Client: A tryptophan sits on a helix at the site I want to bind, among charged and nonpolar neighbours. The target is a DUF86 domain-containing protein from an unclassified Sulfuricurvum.

Its sequence is: MYDEKNLIYIMTMLECSEKVWIYSGKYKTANDFIWADEQQPLNGVISLFIAIGEESKKIDQNLKQDISTQMDWASVAGIRDKISHDYRGIDEAILWNTIKRELVILKNALVEMVALINPSKEILDAFLDSPYYRHLGYLRQ

My starting antibody Fv is: VH: QVQLVQSGAEVKKPGASVKVSCKAFGYTFTKYYIHWVRQAPGQGLEWVGWINPYNGVTNYAQKFQGRVTMTRDTSISTAYMELSRLRSDDTAVYYCARYDILITGANIWGQGTMVTVSS VL: DIQMTQSPSSVSASVGDRVTIACRASESVYFALNWYQQRPGKAPQLLIYAADDLQSGVPSRFSGSGSGTDFTLTINSLQPEDFATYYCQQAGYYPFTFGGGTKLEIK

A model of the two together, with the target as the first chain:
């Protein structure tokens, strides 16, 4: 059995993921995204990656193990640091690959965690009706 | 070699149920999701749902909710899809596919199982 | 559900031709877009995932592009084995819907 406390961490990570795609989705290349609008979209995405990494540390280990042995949860926890480290700034290729591929992998794992927890419709709807999780309507049963 | 082998063709009457099997070979069955996809004669592909063989958790397309049940037997590395209250528009080839989460795609497919529903 | 619209529904081409197939999603799926090839009487085979990544063993004459709602599969220098039906599939939001398919026929 999985503790329903994990739902708030999972839902927060899912909402942050949707916002990453909202902030980056207008841009066709990493370079266009990175230099857009005085780097406001980039800074927003970096903040969202920090939140994703911090929330991922709070998820119970048994839930992580049971959803996929292929997932590298240490890499998720350090997601911001692998994109932006040392004096060289942003690694453009790592950033774009994270947005494009790795974040989709994470989202699918998190959706599986919601299914594995199997919350009641009442509990799930309480999250989905909150303005803090406004982009997660696709989870509604 | 990695492969998925499905049970043979079925002919059913409306209102009956069908259970299709999908046996995995050459890989660790519990490490990959099994997706089920169907294809009516002359038509395109339609996603039915998935099962995680490790824990038995499932997700179904809403169209099939209440009529489809996906299960597995890890001792024989076999996934199952059962569709109840069959109707003529359920006539299709039913595929199982191994879904690789790291590429977000189905890279190994079973050969397909034809299910024919006719009165 | 996210609707996937493919165009054209069929195309006739000759060996050596370049063919482009379009796929449009009703809502953004960002980069979560797969392409499958299905030869007559066979199961589908994954060609491209994440919009533009080639699956292992797929010839380099296949390429994908796009993001958001608009995606393209390109086949350069068609070979006889490429005459098949091609499907896009979005893998961003359940249900993972497919396009209606594009049948590529020999001229």
């Amino acid at each position: 059995m999985y503790d329903e406390k994990n739902l708030i961490y999972i839902m927060t990570m899912l909402e942050c993921s949707e916002k990453v795609w909202i902030y980056s989705g207008k841009y066709k290349t990493a370079n266009d995204f990175i230099w857009a609008d005085e780097q406001q979209p980039l800074n927003g995405v970096i903040s969202l990656f920090i939140a994703i990494g911090e929330e991922s540390k709070k998820i119970d280990q048994n839930l992580k193990q049971d959803i996929s042995t292929q997932m590298d949860w240490a890499s998720v926890a350090g997601i911001r640091d692998k994109i932006s480290h040392d004096y060289r700034g942003i690694d453009e290729a790592i950033l774009w690959n994270t947005i494009k591929r790795e974040l989709v992998i994470l989202k699918n794992a998190l959706v599986e965690m919601v299914a594995l927890i199997n919350p009641s419709k009442e509990i799930l709807d309480a999250f989905l009706d909150s303005p803090y999780y406004r982009h997660l309507g696709y989870l509604r049963q | 070699q990695v492969q998925l082998v499905q049970s043979g063709a079925e002919v059913k009457k409306p209102g009956a149920s069908v259970k299709v099997s999908c046996k995995a070979f050459g890989y660790t069955f519990t490490k990959y999701y099994i997706h089920w996809v169907r294809q009516a004669p002359g038509q395109g592909l339609e996603w039915v749902g998935w099962i995680n063989p490790y824990n038995g958790v499932t997700n179904y397309a809403q169209k099939f909710q209440g009529r489809v049940t996906m299960t597995r037997d890890t001792s024989i590395s076999t996934a199952y899809m059962e569709l109840s209250r069959l109707r003529s528009d359920d006539t299709a080839v039913y595929y199982c596919a191994r879904y690789d989460i790291l590429i977000t795609g189905a890279n190994i497919w079973g050969q397909g199982t034809m299910v024919t529903v006719s009165s | 559900d996210i609707q996937m619209t493919q165009s054209p529904s069929s195309v006739s081409a000759s060996v050596g031709d370049r063919v482009t197939i379009a796929c449009r999603a009703s809502e953004s799926v960002y980069f979560a877009l797969n392409w499958y090839q299905q030869r007559p009487g066979k199961a589908p085979q994954l060609l491209i995932y994440a919009a533009d990544d080639l699956q292992s063993g797929v010839p380099s004459r296949f390429s994908g592009s796009g993001s958001g709602t608009d995606f393209t599969l390109t086949i350069n220098s068609l070979q006889p084995e490429d005459f098949a039906t091609y499907y896009c599939q979005q893998a961003g939001y359940y249900p993972f819907t497919f396009g209606g398919g594009t049948k590529l026929e020999i001229k």

Consultant: The structures and binding changes here are all computed predictions, with no laboratory measurement behind them. Numbering runs sequentially along each chain, without an antibody scheme. Each step is compared with the parent sequence, meaning the best design so far.

Client: What happens with VH p.Tyr32Trp, p.Tyr33Thr and p.Leu102Ile together?

Consultant: That variant is predicted to bind far worse. In the parent sequence, VH Tyr32 grazes target Gln70, VH Tyr33 hydrogen-bonds to target Glu112, and VH Leu102 rests against target Gln70 and Ile105. Threonine may be too short to reach the glutamate, but the variant has no reliable pose and no substitution is isolated.

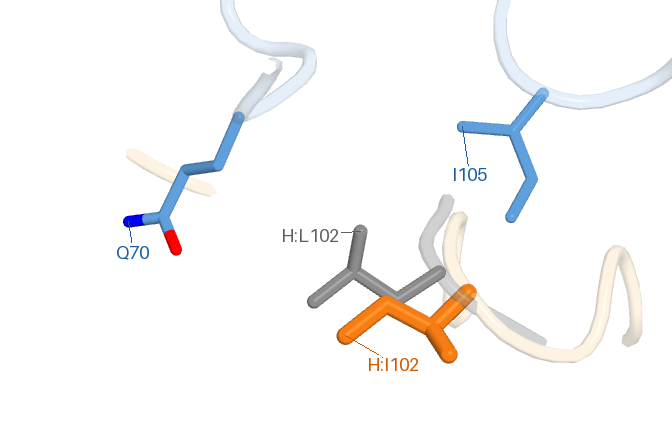
VH p.Leu102Ile, with the old side chain gray, the new one orange, and target Gln70 and Ile105 blue. The close-ups each come from a single predicted structure, whose polar contacts are dashed; some don't hold up in repeat predictions, and the text doesn't count them.

Client: And VH p.Val57Ile and p.Thr104Arg with VL p.Tyr93Leu?

Consultant: Predicted binding is far worse. VH Val57 and Thr104 originally meet target Leu116 and Val104 respectively, while VL Tyr93 touches target Tyr138 and hydrogen-bonds to target Glu18. Leucine cannot make that bond, and arginine may suit a nonpolar neighbour poorly, though the new contacts are uncertain.

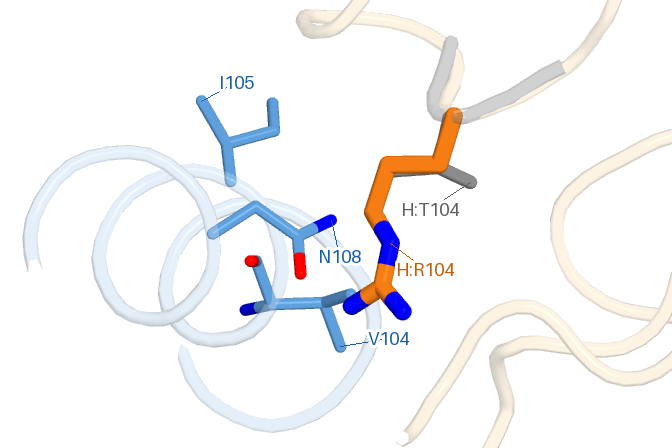
VH p.Thr104Arg laid onto the parent's pose, near target Val104, Ile105 and Asn108.

Client: How about VH p.Tyr54Arg and p.Leu102Phe with VL p.Tyr93Lys?

Consultant: This too is predicted to bind far worse, with no dependable placement. Flexible, positive side chains replace the rings lying against target Asp66 and Glu18, while VH position 102 grows bulkier. Offering opposite charges to those acids is apparently not enough in this combination.

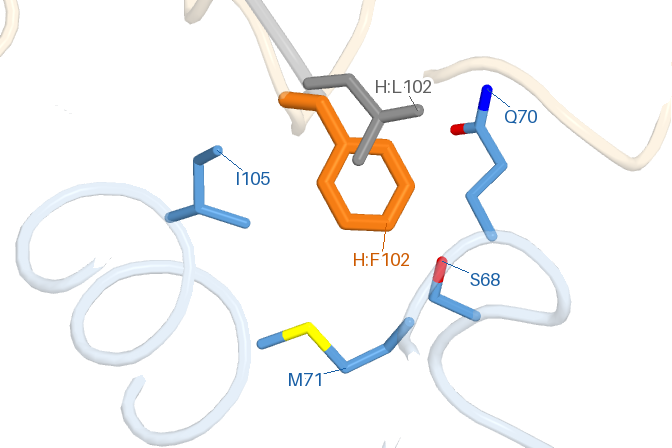
VH p.Leu102Phe laid onto the parent's pose, near target Gln70, Met71 and Ile105.

Client: What does VL p.Tyr30Gly, in CDR-L1, do alone?

Consultant: It makes predicted binding far worse. The tyrosine lies against target Trp21, the tryptophan you mention. Glycine removes that ring and may also loosen the loop, although no trustworthy pose shows which matters more.

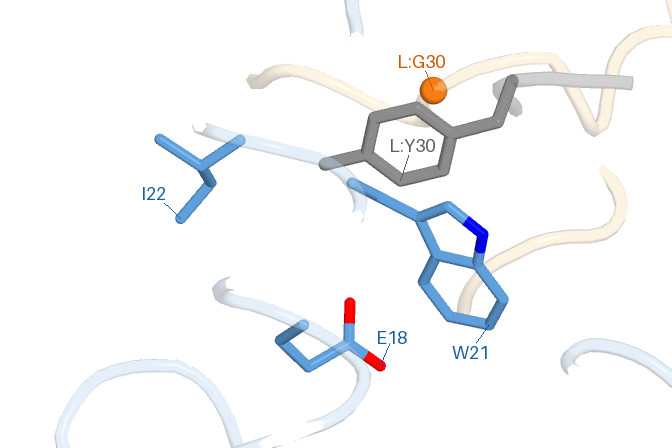
VL p.Tyr30Gly beside target Glu18, Trp21 and Ile22.

Client: And next door, VL p.Phe31Tyr?

Consultant: The Fv is predicted to bind worse. Phenylalanine nestles against target Trp96 and Lys100. Tyrosine's placement is unresolved, but its added hydroxyl may be costly to bury between a ring and the carbon chain of a lysine.

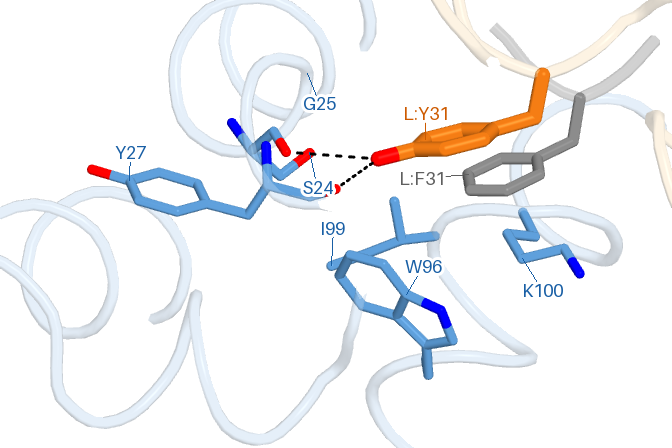
VL p.Phe31Tyr near target Trp96, Ile99 and Lys100.

Client: What about VL p.Tyr94Trp in CDR-L3?

Consultant: Worse binding is predicted. Tyrosine covers target Val111, and the broader tryptophan may not fit the same space. That remains an inference, since its contacts cannot be assigned.

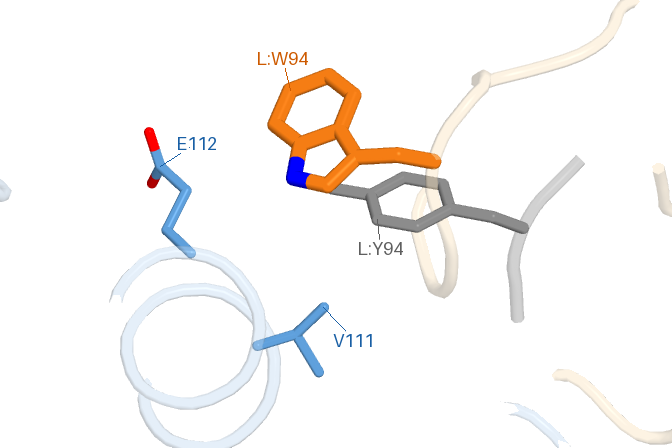
VL p.Tyr94Trp beside target Val111 and Glu112.

Client: Suppose a step combines VH p.Tyr32Phe with VL p.Phe31Glu and p.Ala91Ser?

Consultant: The combination is predicted to bind far worse and lacks a credible pose. VH Tyr32 only brushes target Gln70, as VL Ala91 does target Val104 and Asn108. Losing the ring against target Trp96 is a plausible cause, even with target Lys100 near the new acid, but the effects cannot be separated.

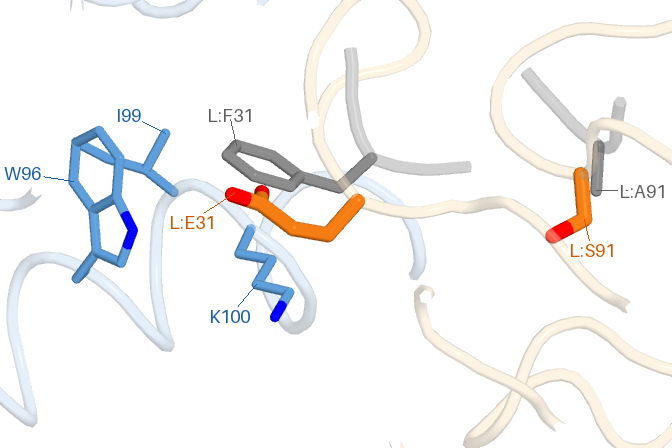
VL p.Phe31Glu and p.Ala91Ser laid onto the parent's pose, with target Trp96, Ile99 and Lys100.

Client: How does VH p.Asp100Gln, in CDR-H3, fare?

Consultant: Far worse, in predicted binding. The aspartate makes only glancing contact with target Gln70 and the variant's pose is unclear, so contacts do not explain this. The aspartate might support the loop's shape.

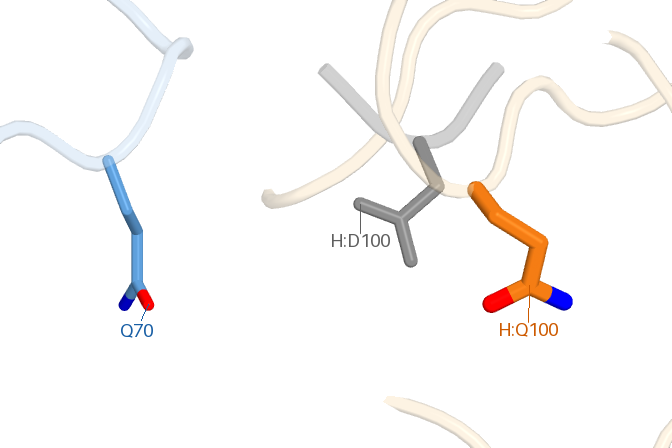
VH p.Asp100Gln beside target Gln70.

Client: And VL p.Asp52Glu in CDR-L2?

Consultant: It is predicted to bind worse. Aspartate forms salt bridges with target Lys100 and Arg101. Glutamate keeps the charge but adds a carbon, which may misplace the acid; its actual geometry is uncertain.

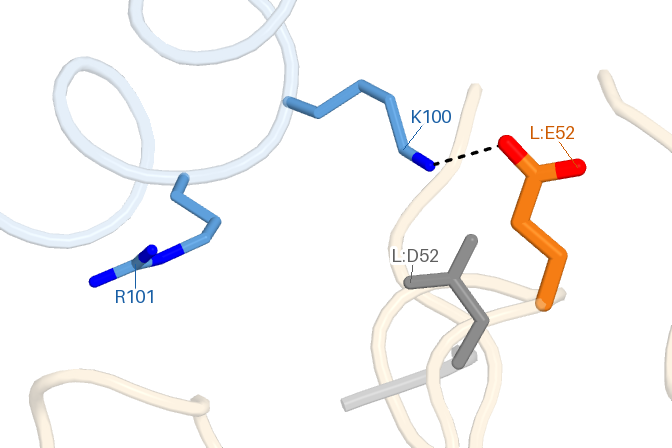
VL p.Asp52Glu beside target Lys100 and Arg101.

Client: What comes of VL p.Phe31Trp?

Consultant: This variant is predicted to bind far better and becomes the parent sequence. Tryptophan keeps the contacts with target Trp96 and Lys100 and also reaches target Trp21 and Ile99. Its larger ring system seems to fill a mostly nonpolar patch where tyrosine adds only a polar tip. Elsewhere, VH Ile101 gains contact with target Thr69.

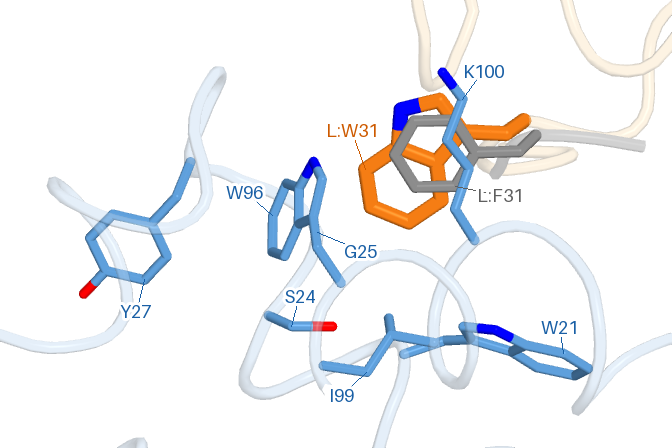
VL p.Phe31Trp among target Trp21, Trp96, Ile99 and Lys100.

Client: From there, what about VH p.Asn52Lys in CDR-H2?

Consultant: Predicted binding gets worse. Asparagine hydrogen-bonds to target Ser68 and Glu112. Lysine leans on both and forms a salt bridge with the glutamate, while VH Thr104 picks up contact with target Val104. The charge pair apparently does not repay the loss of short, well-placed hydrogen bonds.

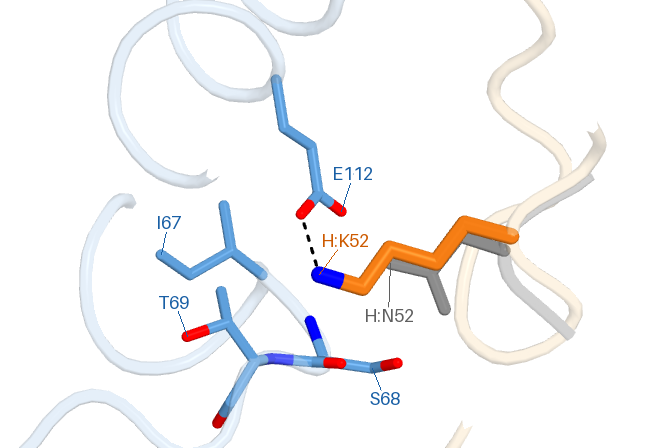
VH p.Asn52Lys near target Ser68 and Glu112.

Client: And VL p.Tyr93Asn?

Consultant: That is also predicted to bind worse. Asparagine still touches target Tyr138, but trades the packing and hydrogen bond at target Glu18 for a bond to target Lys107. VL Tyr30 now bonds to that glutamate and VL Asp53 pairs with target Lys100, yet these gains seem not to replace the tyrosine.

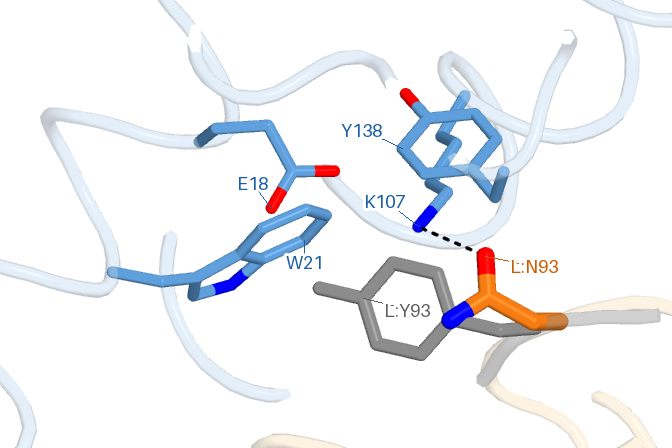
VL p.Tyr93Asn among target Glu18, Lys107 and Tyr138.

Client: What if VH p.Tyr33Gln accompanies VL p.Trp31Asp and p.Tyr94Ser?

Consultant: The prediction is far worse binding, with no settled pose. Smaller polar groups replace VH Tyr33 at target Thr69 and Glu112, VL Trp31 at the target's tryptophan patch, and VL Tyr94 at target Val111. The combined loss of aromatic surface is probably too great.

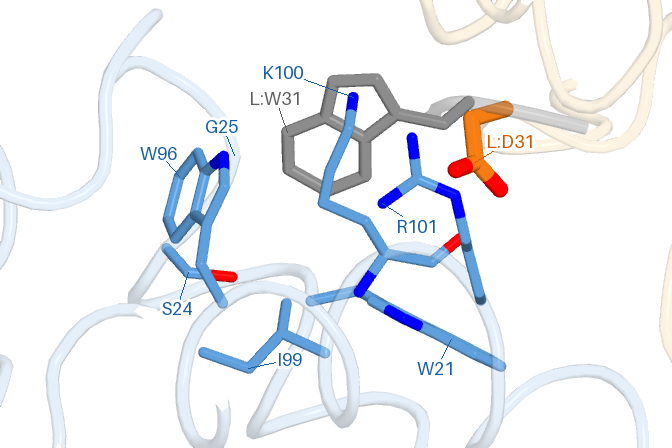
VL p.Trp31Asp near target Trp21, Trp96, Ile99 and Lys100.

Client: How does VH p.Lys31Leu, in CDR-H1, compare?

Consultant: It is predicted to bind better and is carried forward. Lysine scarcely reaches target Ser68, whereas leucine sits against target Gln70 and hydrogen-bonds to it through its own backbone. VH Asn52 gains a bond to the backbone of target Ile67, VH Val57 meets target Glu112, and VH Tyr54 takes over target Thr69 from VH Ile101. The benefit may therefore include a resettling of neighbouring loops.

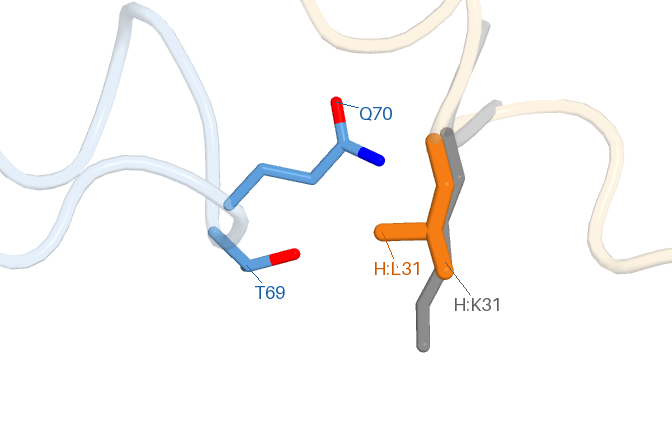
VH p.Lys31Leu beside target Thr69 and Gln70.

Client: What about VH p.Leu102Arg and p.Asn107Asp with VL p.Ala91Asn?

Consultant: Better binding is predicted, so all three enter the parent sequence. VH Leu102 by now only skims target Ile105, while arginine lies along target Gln70 and hydrogen-bonds to its backbone. VH position 107 has no stable target contact either way, and VL Asn91 lightly touches target Asn108 as well as alanine's neighbour, target Val104. Arginine's long reach may suit this target loop, but no substitution can take sole credit.

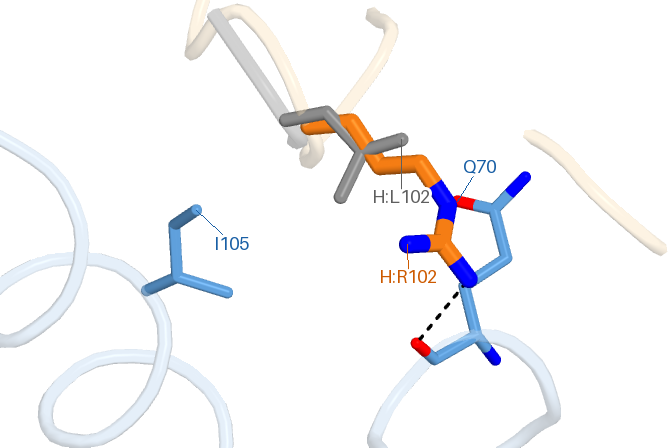
VH p.Leu102Arg beside target Gln70 and Ile105.

Client: And VH p.Asn52Tyr?

Consultant: This step is predicted to bind far worse. Asparagine links target Glu112 and the backbone of target Ile67 through hydrogen bonds. Tyrosine cannot be placed reliably, but together with the lysine result it suggests that the position needs a compact polar group.

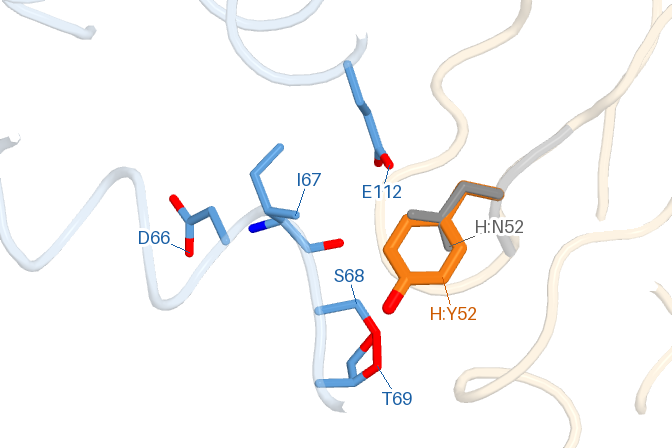
VH p.Asn52Tyr laid onto the parent's pose, near target Ile67, Ser68 and Glu112.

Client: Which design ranks highest overall?

Consultant: The one carrying VH p.Lys31Leu, p.Leu102Arg and p.Asn107Asp with VL p.Phe31Trp and p.Ala91Asn. It is predicted to bind far better than the start, with a confidently modelled interface.

Its sequence is: VH: QVQLVQSGAEVKKPGASVKVSCKAFGYTFTLYYIHWVRQAPGQGLEWVGWINPYNGVTNYAQKFQGRVTMTRDTSISTAYMELSRLRSDDTAVYYCARYDIRITGADIWGQGTMVTVSS VL: DIQMTQSPSSVSASVGDRVTIACRASESVYWALNWYQQRPGKAPQLLIYAADDLQSGVPSRFSGSGSGTDFTLTINSLQPEDFATYYCQQNGYYPFTFGGGTKLEIK

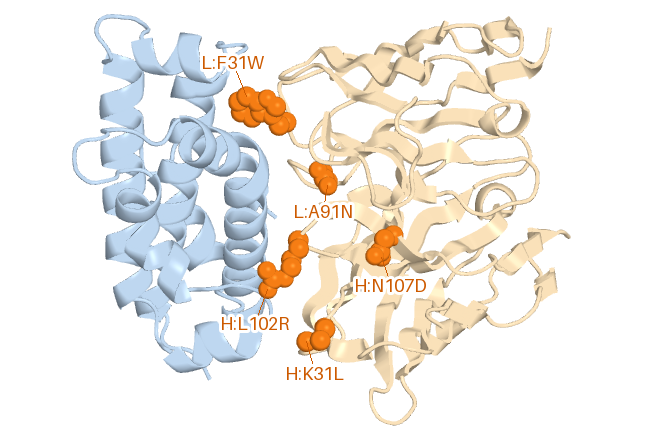
The whole complex, with the target pale blue, the binder pale orange and side chains differing from the start as orange spheres.

Client: So what does this target want from a binder?

Consultant: On VL, the predictions favor aromatic rings against the target's helices. Tryptophan is preferred at VL position 31, spanning target Trp21, Trp96, Ile99 and Lys100. Tyrosines at VL positions 30, 93 and 94 meet target Trp21, Glu18 and Val111 respectively. Alongside them, VL Asp52 and Asp53 pair with target Lys100 and Arg101.

On VH, they favor hydrogen bonds to target Glu112 and to the target backbone from Gln65 to Gln70, supplied by VH Tyr33, Asn52, Tyr54, Asn55 and Arg102. The arginine is supported only together with its two companion substitutions, whereas VH Leu31, against target Gln70, helps on its own.

The predictions argue against stripping the interface rings, enlarging VH Asn52, or assuming that VH Asp100 is dispensable because it makes little contact. They also disfavor some conservative swaps: tyrosine at VL position 31, glutamate at VL position 52 and tryptophan at VL position 94.